# Side-chain replacements in a nanobody against phosphoribosylpyrophosphate synthetase

The target, a bacterial phosphoribosylpyrophosphate synthetase or possibly one domain of it: MSIHAYRTVAEAVRALEQRGFTANFELIGKTFRAVESGKTFAPGDLTIVEHHRFEGASDPEELAVVYAIQAKDGTRGTLVDAYGVYANPDLSAFLKDVSIQEDRAA

The starting nanobody: QVQLVESGGGLVQSGDSLRLSCTASGRISRFLFMGWYRQAPGKRRELVADITRGGSTEYADSVKGRFTISRDNTKDTVYLQMNSLKPEDTAVYYCNALSLARSRRYWGKGTQVTVSS

Modelled complex:
């Protein structure tokens, strides 16, 4: 789990895209997919590489976690998981079964 | 239900300006950021510019100093002022926005910009 000093969700998403996490992941209903390819994934196909938590410091409504995710087919992308008033319980449940890569010492 | 509708594309000559706009339709449209991507034939879609609800902006290096993004939060509308257009700017330009209420990024259908020499 990495912590980077990003000020906003947009900054984090953009930085991750520049680092090769270019796919946009989403959960629609019960289907987790990469938007661009339409490929779908089960939790076992995915690994969270790093995450960035936003607790409203820059914008009180930015209550979210941005995940960098790698899929077993080589797809790398980002996922935005809101909490607070916009929380998505289906996404939270899905993410419980997704592996988390341990942080490495700097 | 949320649809991003782009306008303002067209055919122009090198050195000309264009202004793109994108308006979100639908009932829930409080986006954290809105922005523009573009895709030229045979190339991957690339970020052009984005702007947060608070007004913080980012630009691709290739457009810095020539393009300006701005936003009207009261209308969920984002604008891209494109000055000093070059043939290399020819692409379909796509509006993009992130909604936390949906945990989802939205994409427009795109508007063609063609810059002739």
């Amino acid at each position: 789990m990495s912590i980077h000093a990003y000020r906003t969700v947009a900054e984090a998403v953009r930085a991750l895209e520049q680092r090769g996490f270019t796919a946009n992941f989403e959960l629609i209903g019960k289907t987790f997919r990469a938007v661009e390819s339409g490929k779908t994934f089960a939790p076992g196909d995915l690994t969270i590489v790093e995450h960035h938590r936003f607790e409203g410091a820059s914008d009180p409504e930015e209550l979210a976690v941005v995940y960098a995710i790698q899929a077993k087919d080589g797809t790398r992308g980002t996922l935005v998981d809101a909490y607070g008033v916009y929380a998505n319980p289906d996404l939270s449940a899905f993410l419980k079964d997704v592996s988390i890569q341990e942080d490495r010492a700097a | 239900q949320v649809q991003l509708v782009e306008s303002g594309g067209g055919l122009v000559q090198s050195g000309d300006s264009l202004r793109l706009s994108c308006t979100a339709s639908g009932r829930i449209s409080r986006f954290l950021f809105m922005g523009w991507y573009r895709q030229a034939p045979g190339k991957r879609r690339e970020l052009v510019a984005d702007i947060t609800r608070g007004g913080s902006t980012e630009y691709a290096d290739s457009v810095k100093g020539r393009f300006t993004i701005s936003r009207d939060n009261t209308k969920d509308t984002v604008y891209l002022q494109m000055n000093s257009l070059k043939p290399e700017d020819t692409a379909v330009y796509y509006c993009n926005a992130l909604s936390l209420a949906r945990s989802r990024r939205y994409w427009g259908k795109g508007t063609q910009v063609t810059v002739s020499s």

The site on the target comprised a helical stretch from Val9 to Gln18, strand residues including Asn24, Glu26, Val80 and Ala82, and loops bearing Arg7, Asp59, Glu61, Glu62 and Tyr86. It thus mixed nonpolar side chains with charges of both signs.

All structures, and whether each change favored binding, came from computation without experimental confirmation. Each mutant was compared with the reference, the best design up to that point. Replacements were all in the nanobody, numbered sequentially rather than by an antibody scheme.

## Serine 56 to valine and leucine 98 to alanine

Val56 in CDR2 together with Ala98 in CDR3 was predicted to destabilize the complex. One replacement removed a hydroxyl and the other shortened a nonpolar side chain. Neither this mutant nor the starting design had a reliable binding orientation, so no contact could explain the result.

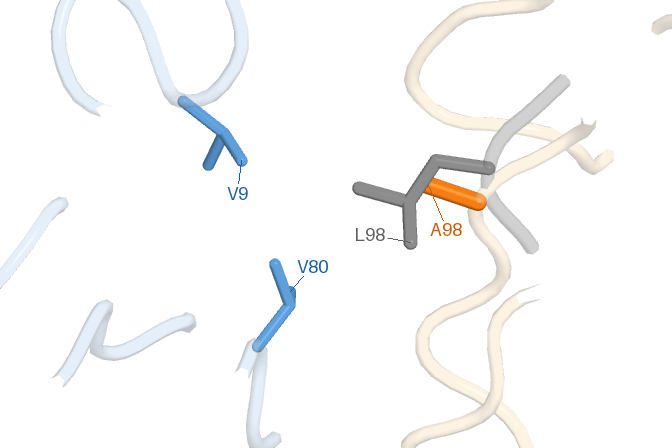
Leucine 98 to alanine near target Val9 and Val80, with the old side chain gray, the new one orange and target residues blue. The close-ups each come from a single predicted structure, whose polar contacts are dashed; only those that persist from model to model count as bonds in the text.

## Leucine 100 to aspartate

A less stable complex was predicted with aspartate at this CDR3 position. A carboxylate is costly to bury where leucine is not, but with the binding geometry unresolved, that explanation remained a guess.

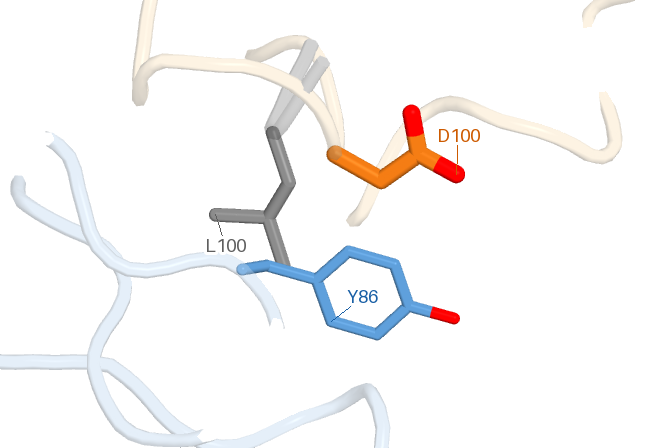
Leucine 100 to aspartate near target Tyr86, with the old binder superimposed on the new pose.

## Tyrosine 59 to phenylalanine and leucine 100 to tyrosine

This pair was predicted to destabilize the complex. CDR2 lost a hydroxyl while CDR3 gained a bulky ring. The placement on the target stayed uncertain, and the two effects could not be separated.

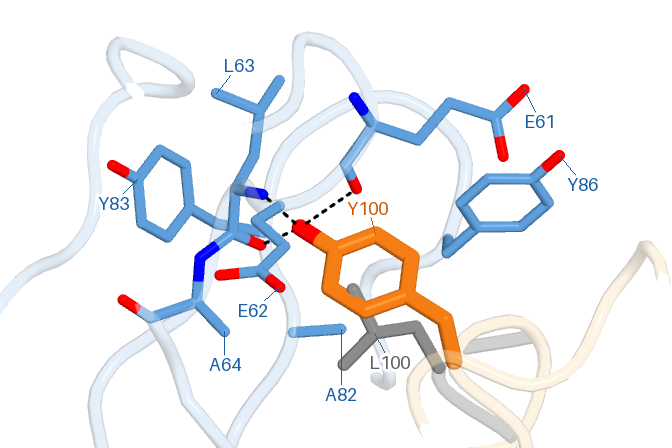
Leucine 100 to tyrosine, with target Glu61 to Ala64, Ala82, Tyr83 and Tyr86.

## Aspartate 50 to glutamate and arginine 105 to tyrosine

The prediction for Glu50 with Tyr105 was a loss of stability. The first lengthened an acidic side chain in CDR2, and the second removed a positive charge from CDR3. No trustworthy contacts were available to explain the loss.

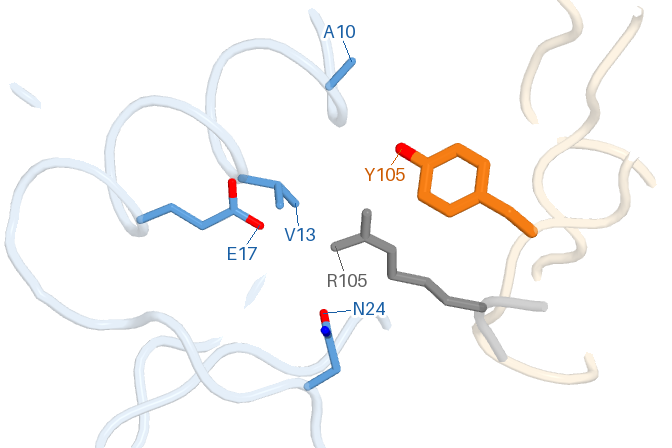
Arginine 105 to tyrosine, with target Ala10, Val13, Glu17 and Asn24.

## Arginine 53 to glutamine and tyrosine 59 to phenylalanine

Together, these CDR2 replacements were predicted to destabilize the complex. Glutamine can form hydrogen bonds but lacks the charge needed for a salt bridge. Whether that mattered was unclear, since the mutant had no well-defined position on the target.

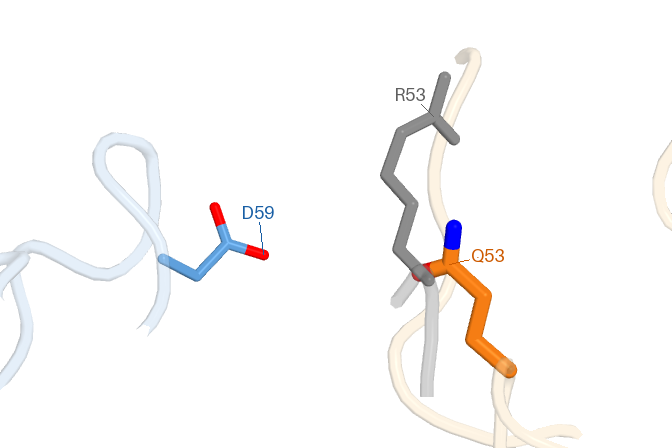
Arginine 53 to glutamine beside target Asp59.

## Serine 103 to lysine

Lysine at 103 was predicted to make the complex less stable. It put a long, charged side chain in place of a small polar one in CDR3. The geometry was too uncertain to show whether size or charge was responsible.

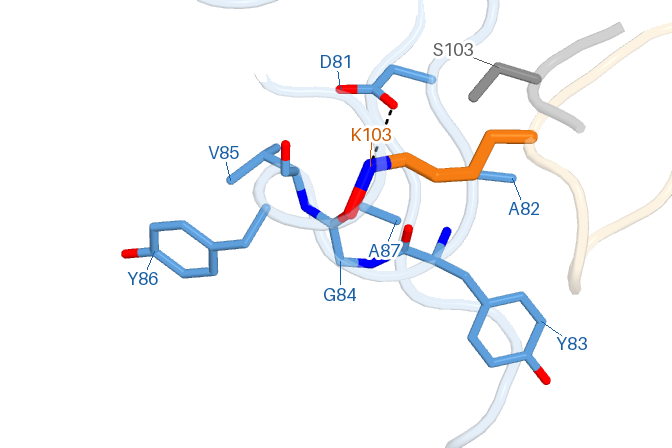
Serine 103 to lysine, with the target segment from Asp81 to Ala87.

## Arginine 105 to lysine

Destabilization was predicted for this CDR3 replacement. Lysine preserved the charge but not the flat guanidinium group, which can donate several hydrogen bonds at once. That difference may have mattered, although no dependable model showed it.

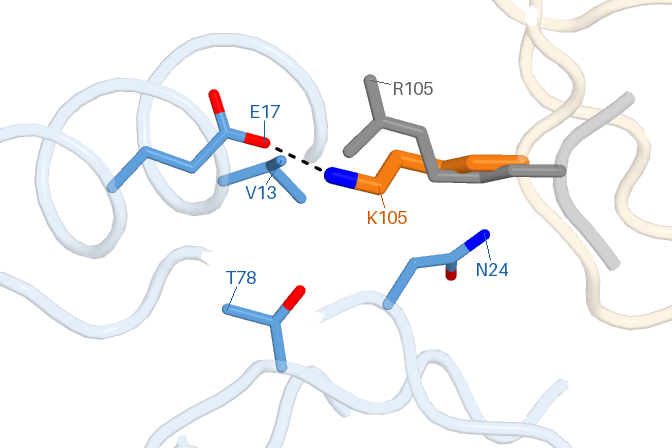
Arginine 105 to lysine, with target Val13, Glu17, Asn24 and Thr78.

## Tyrosine 59 to glutamine and leucine 98 to tryptophan

The mutant carrying Gln59 and Trp98 was predicted to form a less stable complex. A ring left CDR2 and a larger one entered CDR3. With the orientation still unsettled, the cause was unknown, and the starting design remained the reference.

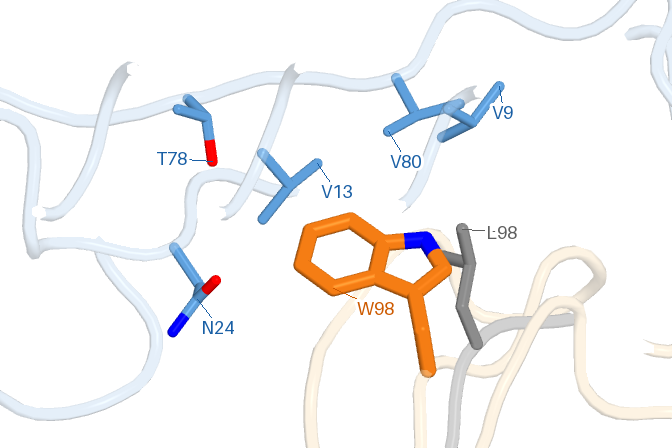
Leucine 98 to tryptophan, with target Val9, Val13, Asn24, Thr78 and Val80.

## Phenylalanine 33 to proline and leucine 100 to threonine

These replacements were jointly predicted to destabilize the complex. Proline removed a ring and a backbone hydrogen-bond donor from CDR1, while threonine made CDR3 more polar. No credible interface emerged to distinguish their effects.

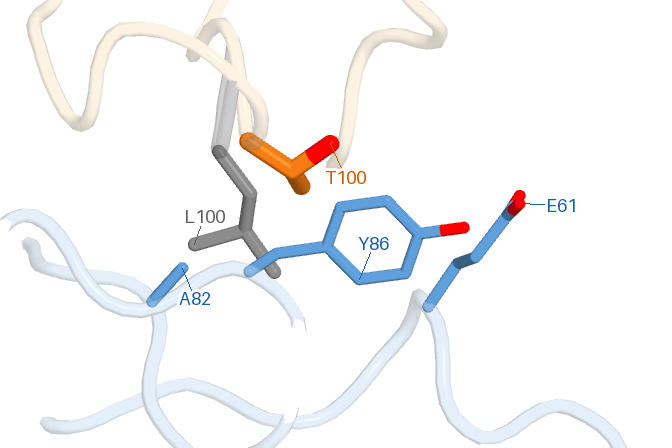
Leucine 100 to threonine near target Glu61, Ala82 and Tyr86, with the old binder superimposed on the new pose.

## Alanine 101 to lysine

Lysine at this CDR3 position was predicted to stabilize the complex, and the mutant became the reference. The nanobody now adopted a well-defined pose, with Lys101 lying against target Tyr86. The methylene groups of lysine can cover an aromatic ring that alanine is too short to reach, which plausibly helped anchor the loop.

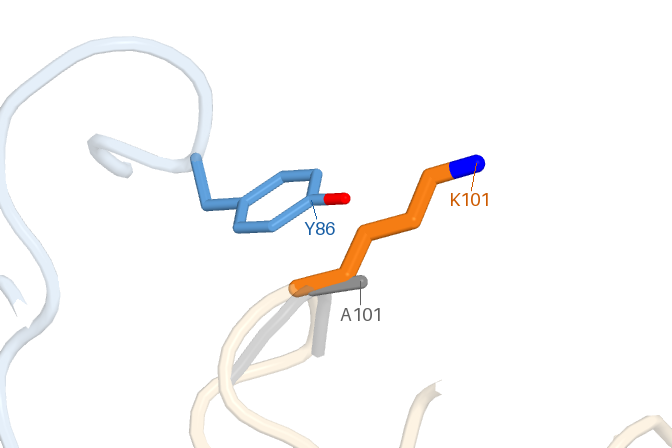
Alanine 101 to lysine beside target Tyr86.

## Arginine 53 to glycine and leucine 100 to phenylalanine

Strong destabilization was predicted for Gly53 with Phe100. In the reference, Arg53 in CDR2 formed salt bridges with target Asp59 and Glu61, and Leu100 in CDR3 rested on target Ala82 and Tyr86. The mutant lost the defined pose. Glycine could not pair with the acidic loop, and phenylalanine may have fitted poorly, but neither effect was isolated.

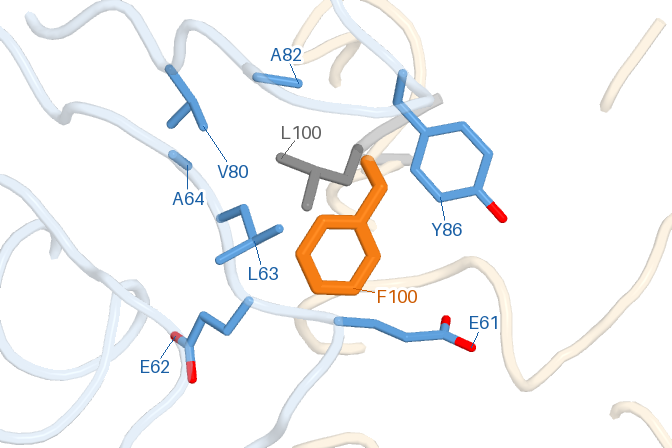
Leucine 100 to phenylalanine near target Glu61 to Ala64, Val80, Ala82 and Tyr86, with the mutant superimposed on the earlier pose.

## Glycine 54 to aspartate and glutamate 58 to tyrosine

This CDR2 pair was predicted to stabilize the complex and was carried forward. Position 54 had no persistent target contact before or after. Tyr58 lay against target Arg14, as Glu58 had, but offered a broad ring, a surface well suited to arginine. That may have contributed, though this comparison could not divide the credit.

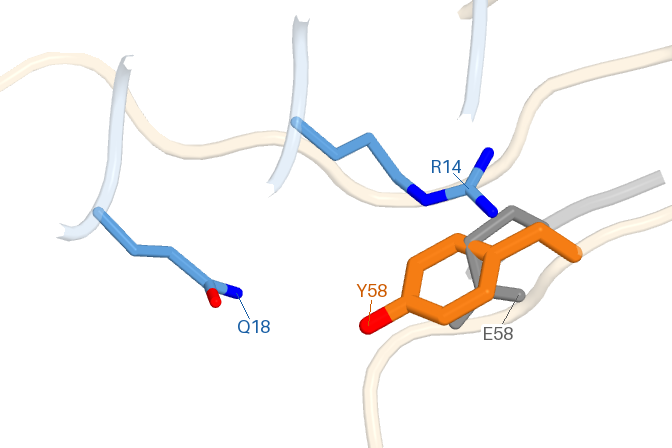
Glutamate 58 to tyrosine, with target Arg14 and Gln18.

## Tyrosine 58 to glutamine and arginine 105 to isoleucine

Gln58 with Ile105 was predicted to destabilize the complex markedly. Position 58 traded packing against target Arg14 for a hydrogen bond to it. Position 105 gave up a salt bridge with target Glu17, instead touching target Val13 and Val80 and making a backbone hydrogen bond with target Asn24. Nanobody Leu32 gained contact with target Asp59, while Leu100 left target Glu62 and Ala64. The new contacts apparently did not make up for those lost.

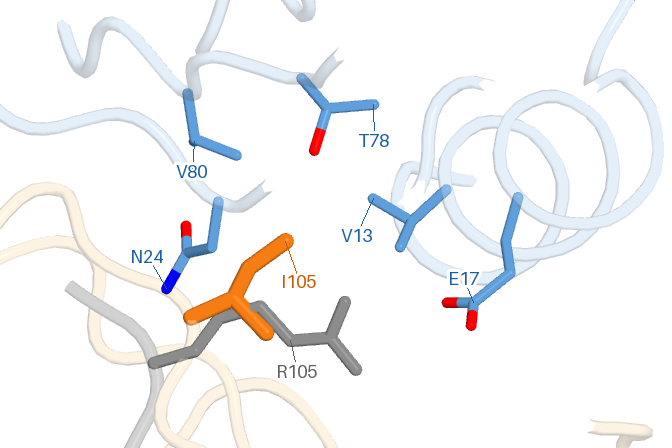
Arginine 105 to isoleucine, with target Val13, Glu17, Asn24, Thr78 and Val80.

## Tyrosine 58 to glutamate

Restoring the original glutamate was predicted to cause a large loss of stability. The packing of Tyr58 on target Arg14 gave way to an uncertain pose, even though glutamate complements arginine in charge. This single replacement showed that tyrosine mattered with Asp54 present, and suggested that its ring served better than another acid in CDR2.

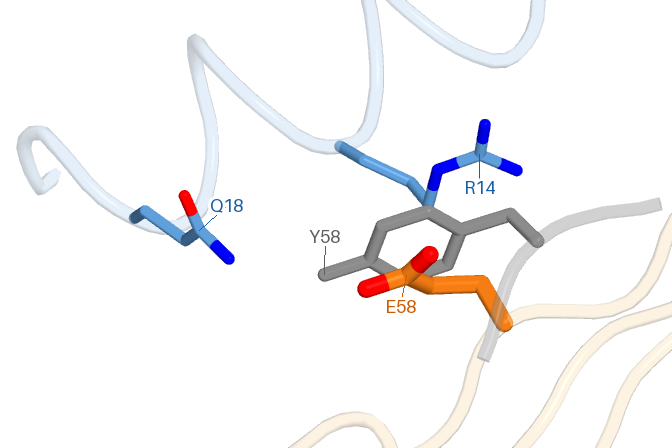
Tyrosine 58 to glutamate, with target Arg14 and Gln18.

## Leucine 98 to phenylalanine

A more stable complex was predicted with Phe98, which entered the reference. Both side chains sat against target Val80, while nearby in CDR3, Leu100 gained contact with target Tyr86 and lost it with target Ala64. The ring may have filled the nonpolar space better. Alanine and tryptophan had fared worse here, but only alongside other replacements and without a defined pose.

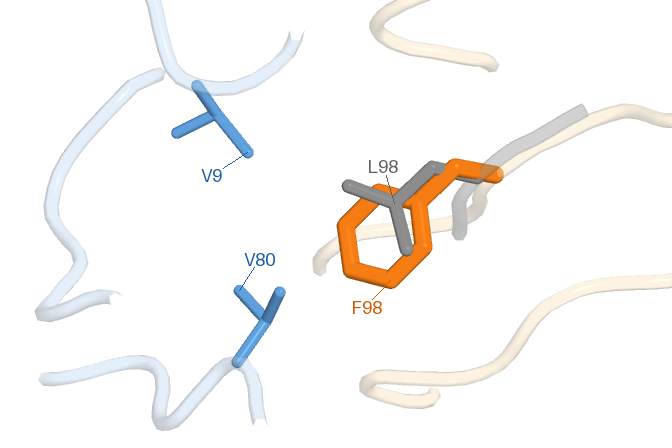
Leucine 98 to phenylalanine, with target Val9 and Val80.

## Arginine 105 to asparagine

Asparagine at 105 was predicted to destabilize the complex severely. It retained the hydrogen bond to target Asn24 and the backbone hydrogen bond with target Glu26, but lost the salt bridge to target Glu17. The ion pair was therefore the likely difference. The earlier result with lysine hinted that arginine's shape counted as well as its charge.

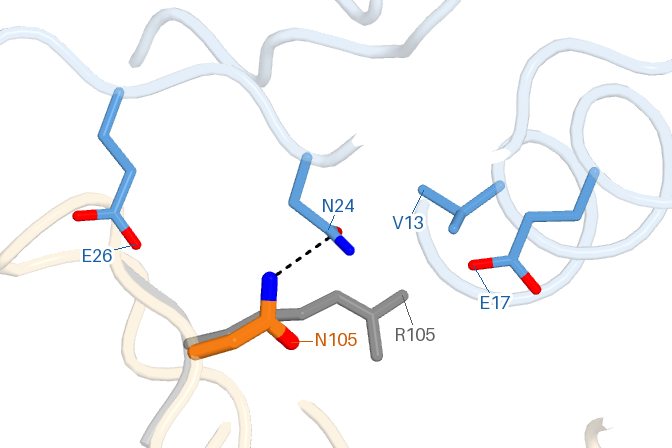
Arginine 105 to asparagine, with target Val13, Glu17, Asn24 and Glu26.

## Arginine 30 to alanine and arginine 104 to lysine

The combination of Ala30 and Lys104 was predicted to stabilize the complex, and both were kept. Position 30 in CDR1 made no lasting target contact in either form. Lys104 in CDR3 preserved both the packing and the salt bridge that arginine had made with target Glu26. The contacts did not explain the gain.

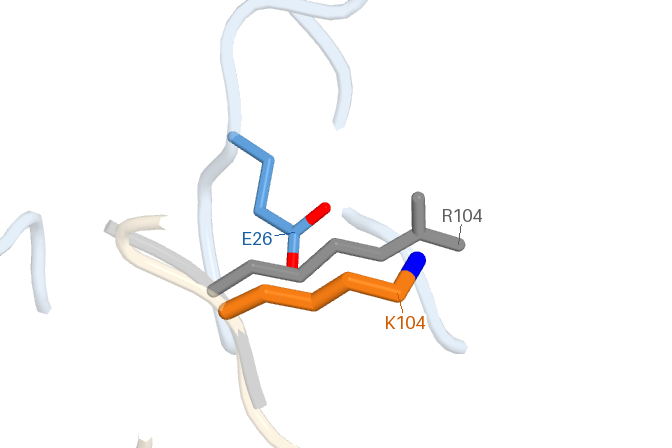
Arginine 104 to lysine beside target Glu26.

## Phenylalanine 33 to tryptophan and leucine 100 to phenylalanine

These two enlargements were predicted to destabilize the complex greatly. Trp33 in CDR1 kept the contacts with target Val9 and Ala10 and added target Val13. Phe100 kept target Ala82 and Tyr86 and spread across target Glu61 to Ala64. Meanwhile, nanobody Asp54 lost a salt bridge and Ser56 a hydrogen bond that they made with target Arg7 in the reference. The added bulk may have shifted the nanobody, gaining packing at the expense of these polar links.

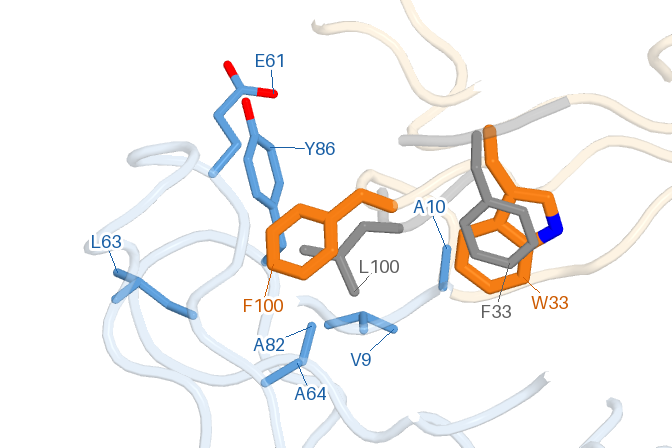
Leucine 100 to phenylalanine and phenylalanine 33 to tryptophan, with target Val9, Ala10, Glu61, Leu63, Ala64, Ala82 and Tyr86.

## The final design and what the target favored

The best design carried Ala30, Asp54, Tyr58, Phe98, Lys101 and Lys104. Its complex was predicted to be far more stable than the starting one, with a confidently modelled interface.

The final sequence: QVQLVESGGGLVQSGDSLRLSCTASGRISAFLFMGWYRQAPGKRRELVADITRDGSTYYADSVKGRFTISRDNTKDTVYLQMNSLKPEDTAVYYCNAFSLKRSKRYWGKGTQVTVSS

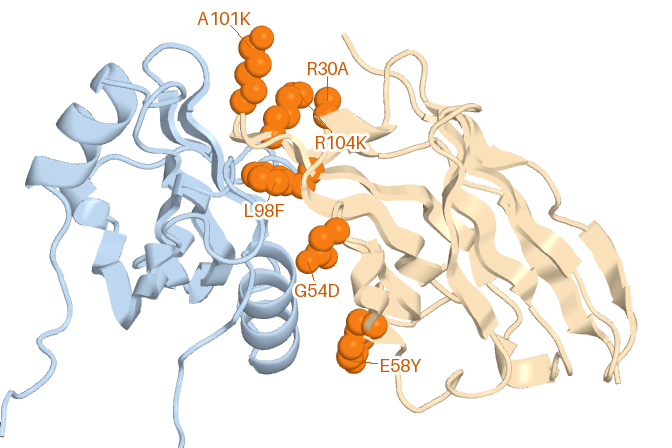
The whole final complex, with the target pale blue, the nanobody pale orange and the side chains that differ from the start as orange spheres.

The predictions favored a nonpolar center of carefully matched size. Nanobody Leu32 and Phe33 covered target Val9, Phe98 met target Val80, Leu100 lay on target Ala82 and Tyr86, and the long chain of Lys101 also rested on that tyrosine.

Around this center, they favored complementary charges: nanobody Arg53 for target Asp59 and Glu61, Lys104 for target Glu26, Arg105 for target Glu17, Asp50 for target Arg14, and Asp54, with the Ser56 hydroxyl, for target Arg7. Position 58 preferred tyrosine, which lay against target Arg14 and hydrogen-bonded to target Gln18. The framework also took part, with Tyr37 engaging target Glu17, Arg45 target Glu36, and Leu47 target Arg14.

Single replacements gave the firmest support to Tyr58, Phe98, Lys101 and Arg105. The predictions argued against giving up tyrosine at 58 or arginine at 105. Mutants that neutralized Arg53 or replaced Phe33 or Leu100 also fared worse, though mostly in pairs. Extra contacts were not favored when they came with the loss of a salt bridge.